# A nanobody against MraZ, substitution by substitution

The target is the transcriptional regulator MraZ from Desulfurellales.

Target sequence: MLRGHFECILDDKGRIKIPSKFLETLRGSGVNTLVMTFFDQSIYAYPKNTWEELESKALNLPLTNKSARRFKRMFFSSAIDVNLDSQGRITIPQILRQLANIEKNIVVLGNLDHIELWSSQNWLQEMDLLRQDEDKLAQEIESLGIKL

Starting nanobody, numbered sequentially along the chain: EVQLVESGGGLVQPGGSLRLSCAASGFTISDYFMSWVRQAPGKGLEWIGRIYDDEFLRYNPSLKSLVTISRDNSKNTLYLQMNSLRAEDTATYYCARHKGDYTSYFNELDELDYWGQGTTVTVSS

Modelled complex:
Amino acid sequence: MLRGHFECILDDKGRIKIPSKFLETLRGSGVNTLVMTFFDQSIYAYPKNTWEELESKALNLPLTNKSARRFKRMFFSSAIDVNLDSQGRITIPQILRQLANIEKNIVVLGNLDHIELWSSQNWLQEMDLLRQDEDKLAQEIESLGIKL
Amino acid sequence: EVQLVESGGGLVQPGGSLRLSCAASGFTISDYFMSWVRQAPGKGLEWIGRIYDDEFLRYNPSLKSLVTISRDNSKNTLYLQMNSLRAEDTATYYCARHKGDYTSYFNELDELDYWGQGTTVTVSS
């Protein structure tokens, strides 16, 4: 499981070094490719094997459902494969950096089965919003059957 | 060989000021996050702050009014300026290097790979 929050620096070639804790997890599963897409103000980066499982599930979404077609267009059709280099770095595609407002300082977090890449400014705003809504979120999670 | 050598410690009176230096060798200081950490006698480690450059400088909120971290890349040296010192600031002060141009977001003492030997500051009348 991918867990942890890291502050990372984007270099002048648009690359970041993946924190060693995440590299250990990825390489332990034989993964050298991340699949990146833009979602919910950030970049979602999945290990290739996990992404392929999501693709298989997405094939079962009904073609007649408008929301399903829009979601597939947004999340799956625009995804980009990126490879780890020998130094454990990845290049973040410029289009995804533009969509996520990513600059030099990046918050990289593990979220169980994927990594999220956030601009630092957008992450601070998101953390503030989550803190303001903490009680409401706890109630919603309990309504889904998850005990906190 | 990576080395960090702290200097500038000593005895200082309450209310006084002191500047600590950390001379780095074996690596280029501007390529890494760098931290100051202290340990009071009989206490655990307390993170003071970290710097990558002028944009990426963070302090422990409880110490922010007392300290300023800076560096001189031409001298490969990290500095800690301390003002209005109190007896509770008596500690051994360490500089430490993070593993690279990344660091843990929430755990300030994580991801450190090299430490200096420390320099002792004593605040006493």

All structures and outcomes here come from computed predictions of the interface, and none from measurement.

## The contacts around target E7 and I9

What Y52→F produces in the nanobody is much weaker predicted binding. In the starting design, Y52 of CDR2 rests against target I9. Phenylalanine keeps the ring and gives up only the hydroxyl, yet the mutant can no longer be placed reliably on the target. That hydroxyl has no modelled hydrogen bond to MraZ, so the contacts do not explain the loss. The starting design remains the running best.

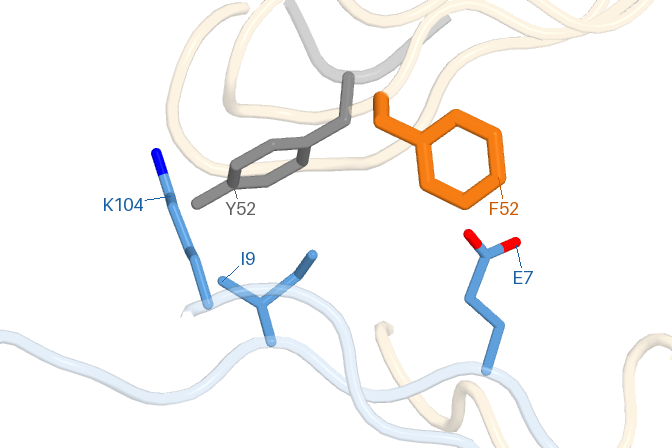
Y52→F laid onto the earlier design's pose, with the old side chain in gray, the new one in orange and target E7, I9 and K104 in blue. Throughout, dashed lines are the polar contacts of just the one model drawn; the text goes by what most predictions agree on, which may be fewer bonds.

The effect of T103→V is to reduce predicted engagement relative to the running best. T103, in CDR3, makes a main-chain hydrogen bond with E7, on a strand of the target. Valine is about the same size and could in principle make the same bond, but this mutant has no well-defined binding mode. Losing the hydroxyl apparently costs something in this sequence background, and the substitution is set aside.

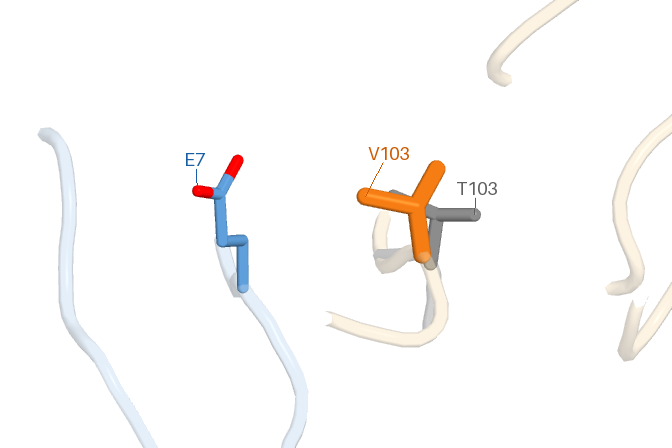
T103→V in the binder, beside target E7.

With R50→N/D101→Y, interaction with the target is predicted to be disfavoured. Binder R50, in CDR2, forms a salt bridge with target E7, while D101, in CDR3, lies against target I9 and bonds to it backbone to backbone. The mutant's position on MraZ is uncertain. Asparagine cannot supply arginine's charge or reach, and tyrosine may be too bulky beside the paired backbones, but either could be responsible. Neither is kept.

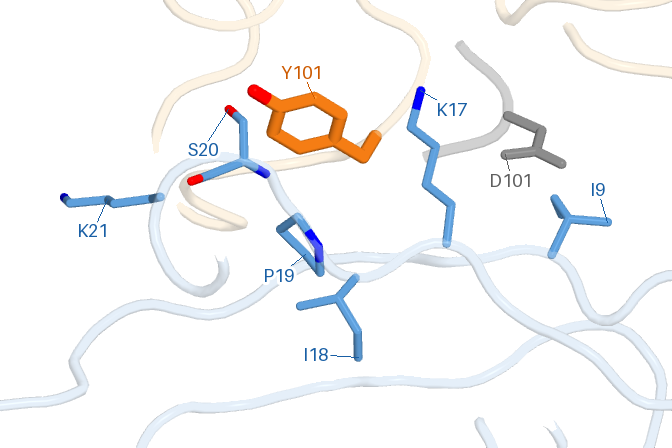
D101→Y laid onto the earlier design's pose, with target I9, K17, I18, P19, S20 and K21.

## The edge of CDR2

For the modelled complex, D54→E is an affinity-enhancing change. Neither the aspartate nor the glutamate holds a lasting contact with MraZ, so there is no direct interaction to credit. The charge stays the same and the side chain grows by a methylene, which may influence how the loop sits, though that is only a guess. The E54 mutant becomes the running best.

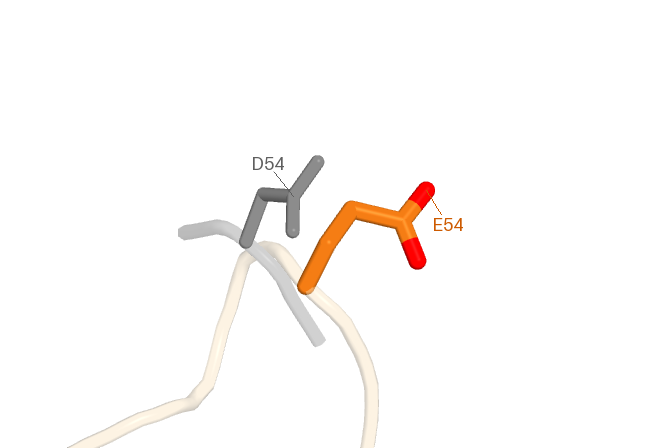
D54→E in the binder, with no target residue near enough to be drawn.

## CDR3 against target F6, C8 and P19

For Y102→Q, the predicted call is far worse. In the running best, the ring of binder Y102 nestles among target F6, C8, K17 and P19, and the residue hydrogen-bonds to both the backbone and the side chain of target S20. Glutamine can also form hydrogen bonds, but it has no broad, flat face to lay against this largely nonpolar patch. That probably explains why no convincing complex emerges, and Y102 stays.

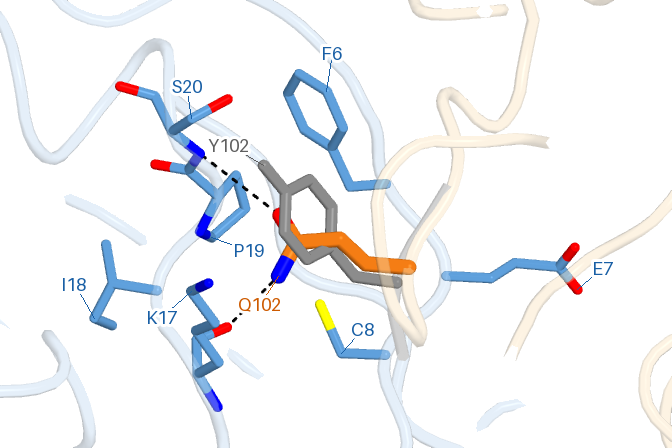
Y102→Q in the binder, among target residues including F6, C8, K17, P19 and S20.

Once Y102→I/T103→R is introduced, the nanobody is expected to be a much weaker binder. Again it finds no settled position. Isoleucine is hydrophobic, but has neither tyrosine's reach nor a hydroxyl to offer target S20, and arginine puts a long, charged side chain where the binder's backbone meets target E7. The result fits a need for tyrosine at 102, although arginine may share the blame. The running best is unchanged.

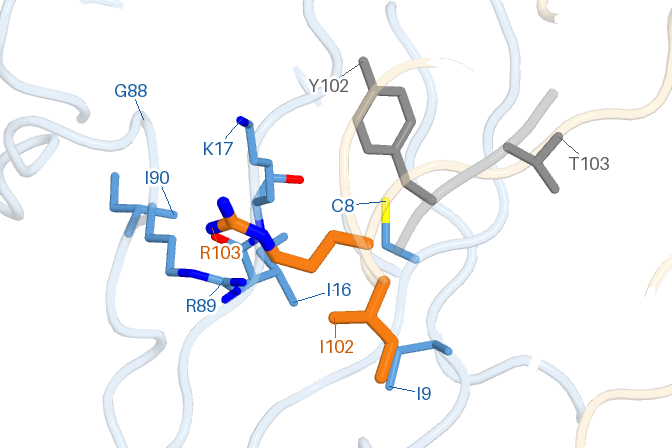
Y102→I/T103→R laid onto the earlier design's pose, with target C8, I9, I16, K17, G88, R89 and I90.

## The polar rim and the target's lysines

D53→N/S104→D produces tighter predicted binding. In CDR2, D53 gives up a salt bridge with target K104, and the new asparagine hydrogen-bonds to target N105. In CDR3, S104 only grazes target H5 and F6, whereas aspartate sits against F6 and forms a salt bridge with target K21.

The surroundings adjust too. Binder E55 now leans on target N105 and hydrogen-bonds to it and to S120. Binder F56 leaves target K104, binder Y105 leaves target F6, and binder R58 loses a salt bridge with target E7. A better overall polar fit seems plausible, but the gain cannot be assigned to either substitution. Both are carried forward alongside E54.

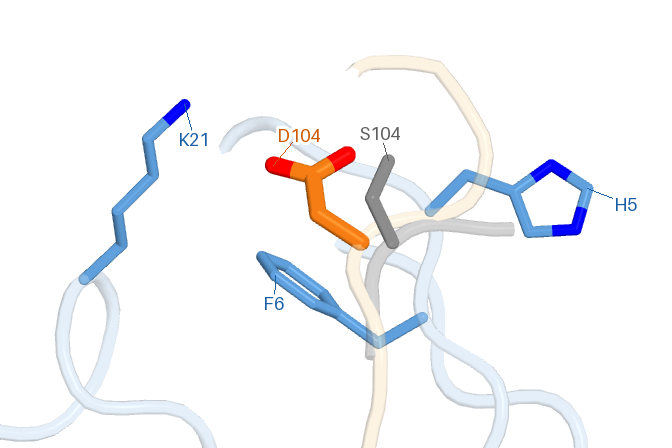
S104→D in the binder, with target H5, F6 and K21.

G100→D/T103→V improves predicted engagement relative to the running best. Binder G100 has no persistent partner, while aspartate lies along target K17 and pairs with its charge. V103 preserves the main-chain bond to target E7 but drops a further hydrogen bond that threonine makes to E7 in this background. The bond from binder E55 to target N105 also disappears.

T103→V alone is unfavourable in the starting design, so either D100 offsets its cost or the intervening substitutions make valine acceptable. The new salt bridge is a tempting explanation, but this mutant does not isolate it. Both substitutions join the running best.

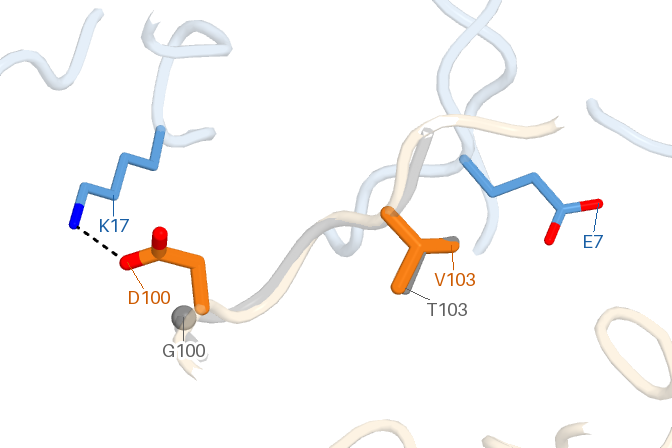
G100→D/T103→V in the binder, with target E7 and K17.

## The aromatic side chains along the target's strands

With F56→K/Y105→N, interaction is predicted to be strongly disfavoured. Binder F56, in CDR2, covers a surface made of target E7, I9, N105, I106, V107 and S120. Binder Y105, in CDR3, lies against target H5 and E7 and pairs its backbone with that of H5. With both rings replaced by polar side chains, the model gives no dependable arrangement of the two proteins. Lost packing at one or both sites is the likely cause, and the mutant is dropped.

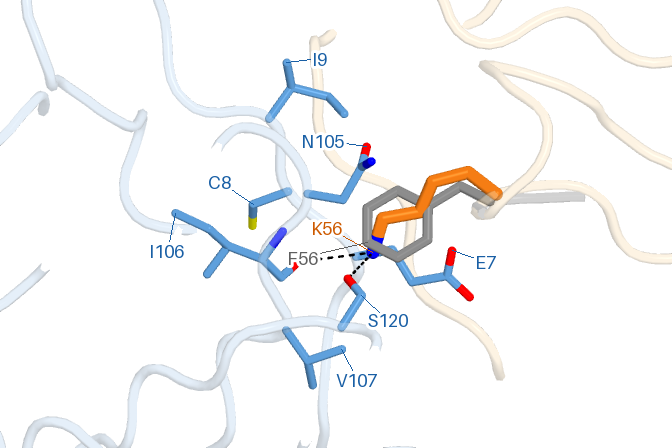
F56→K in the binder, with target E7, C8, I9, N105, I106, V107 and S120.

In the computed complex, F56→Y/F106→S is a strongly affinity-reducing change. Binder Y56 gains hydrogen bonds to the backbones of target C8 and I106, but no longer packs against I106 or V107. In CDR3, F106 rests on target H5, and serine keeps no regular contact there.

Elsewhere, binder E55 regains its bond to target N105 and V103 settles against target E7, while the main-chain bond from binder D101 to target I9 is lost. The added hydrogen bonds seem not to repay the lost packing and backbone pairing. Neither substitution is retained.

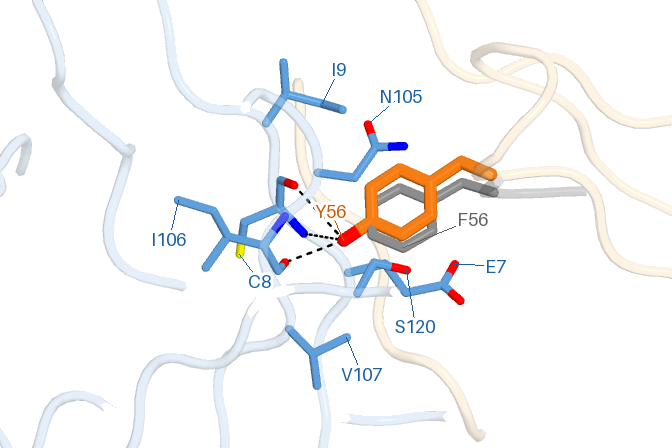
F56→Y in the binder, with target E7, C8, I9, N105, I106, V107 and S120.

The prediction for Y52→E/D100→N is far worse. In the running best, binder Y52 touches target I9 and K104, and D100 has its salt bridge to target K17. The mutant does not dock in any trustworthy way. Glutamate might look a good partner for K104, but it also puts a charge where a ring covered the hydrophobic I9, while asparagine removes the charge facing K17. This mutant alone cannot separate the two effects, and the running best stands.

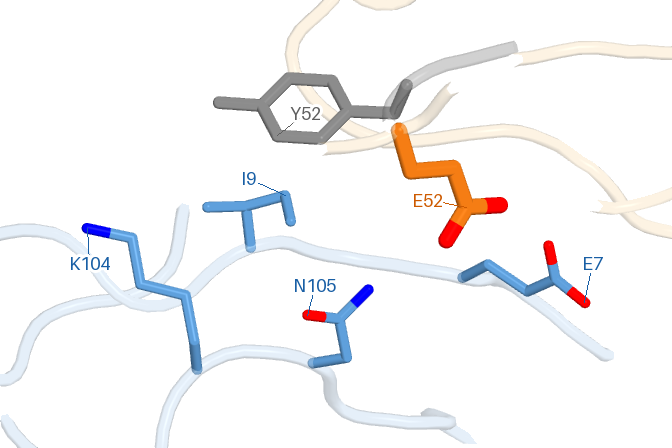
Y52→E in the binder, with target E7, I9, K104 and N105.

Once F33→Y/Y105→F is introduced, the nanobody becomes a weaker binder in the prediction. F33, in CDR1, lies across target E7 and I9. Tyrosine stays on E7 and bonds to its backbone, but lets go of I9. Binder F105 reproduces the contacts of Y105 with target H5 and E7.

Binder E55 picks up its bond to target N105, but F56 loses target I106 and D101 loses its backbone bond to target I9. Suspicion falls mainly on position 33, since the contacts at 105 are unchanged, though this is an inference. The pair is not kept.

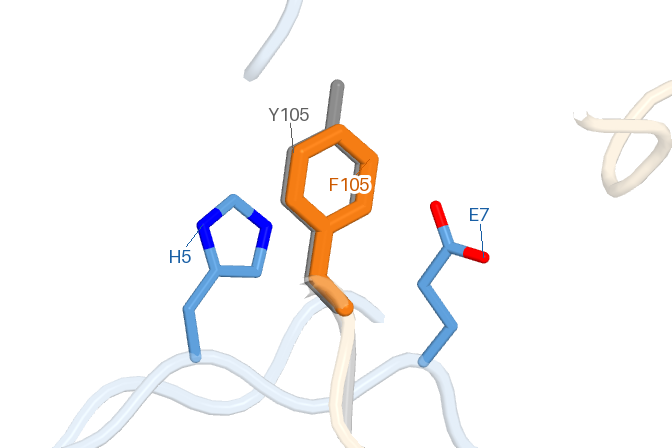
Y105→F in the binder, with target H5 and E7.

What Y52→I/F56→E produces is much weaker modelled binding. Binder I52 still reaches target I9, but not K104. E56 touches and hydrogen-bonds to target N105 only, leaving the rest of phenylalanine's footprint, including target I9, I106 and V107. The neighbouring binder E55 also loses its packing against target N105 and its bonds to S120 and Q121. Less nonpolar cover is a likely cause, perhaps compounded by repulsion among consecutive glutamates at 54 to 56. Both aromatic residues stay in the running best.

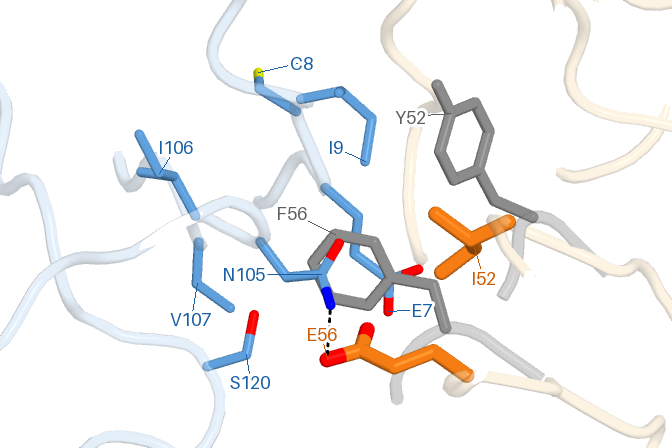
Y52→I/F56→E in the binder, with target residues including I9, N105, I106, V107 and S120.

## CDR3 near target K17 and H5

The effect of D100→N/E111→N is predicted engagement comparable to that of the running best. Binder N100 only brushes target K17, without the salt bridge, and position 111 has no sustained contact as either glutamate or asparagine. Unless the two substitutions cancel, the K17 salt bridge contributes little. That cautions against crediting it for the gain from G100→D/T103→V, and points to Y52→E as the main problem in Y52→E/D100→N. The running best keeps D100 and E111.

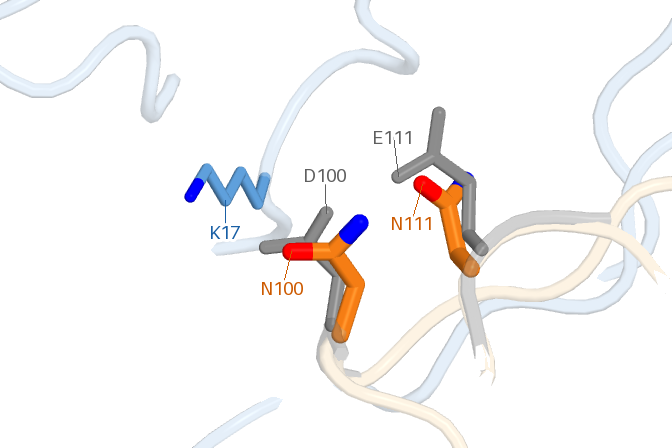
D100→N/E111→N in the binder, with target K17.

With F33→Y/Y105→S, interaction with MraZ is expected to be disfavoured. Binder Y33 again bonds to the backbone of target E7, this time without packing against either E7 or I9. Binder S105 keeps the main-chain bond and packing with target H5 and adds hydrogen bonds to it, but no longer reaches E7. The backbone bond between binder D101 and target I9 is lost here too. Its absence in both Y33 mutants suggests that the added hydroxyl disturbs the fit around I9, although F33→Y is never tested alone. This mutant is not carried forward.

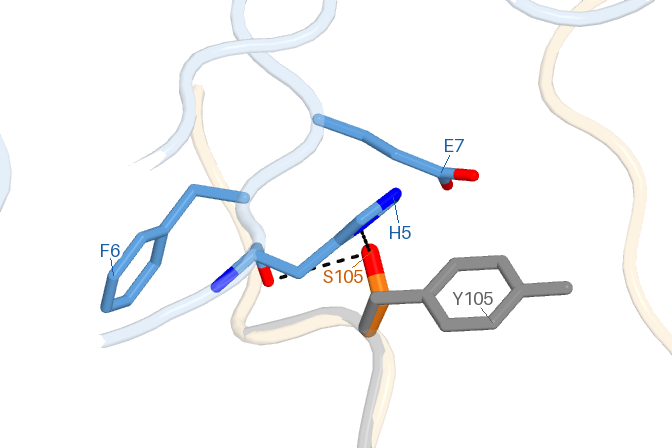
Y105→S in the binder, with target H5, F6 and E7.

## The whole interface

The best design overall carries D53→N/D54→E/G100→D/T103→V/S104→D. It is predicted to bind far better than the starting nanobody, and its interface is modelled with confidence.

Final sequence: EVQLVESGGGLVQPGGSLRLSCAASGFTISDYFMSWVRQAPGKGLEWIGRIYNEEFLRYNPSLKSLVTISRDNSKNTLYLQMNSLRAEDTATYYCARHKDDYVDYFNELDELDYWGQGTTVTVSS

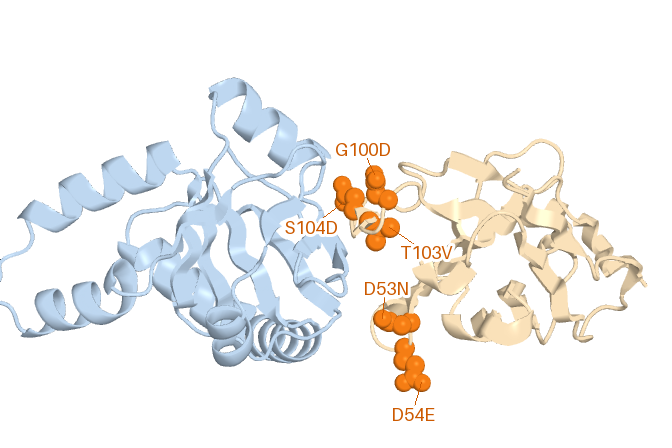
The whole final complex, with the target in pale blue, the binder in pale orange and the side chains that differ from the start as orange spheres.

The predictions favour a binder whose CDR3 backbone pairs with the target's strand, with binder 101, 103 and 105 bonded to target I9, E7 and H5, and with binder R50 meeting the charge of E7. Around this pairing they favour aromatic side chains. The clearest cases are tyrosine at binder 102, against target F6, C8, K17 and P19 and bonded to S20, and tyrosine at 52, on target I9, where even phenylalanine falls well short. Paired substitutions also support keeping binder F56 over target I9, I106 and V107, F33 on E7 and I9, and, less certainly, Y105 and F106 on H5.

The predicted gains come mostly from polar and acidic residues at the margins of the binder's footprint: N53, E54, D100 and D104, accompanied by V103. No particular salt bridge can be called essential, since the one to target K17 appears dispensable and the one to target K21 is absent from the final model. What the predictions disfavour is replacing the interface rings with smaller or charged side chains, or adding hydrogen bonds at the expense of nonpolar packing and the backbone pairing with target I9.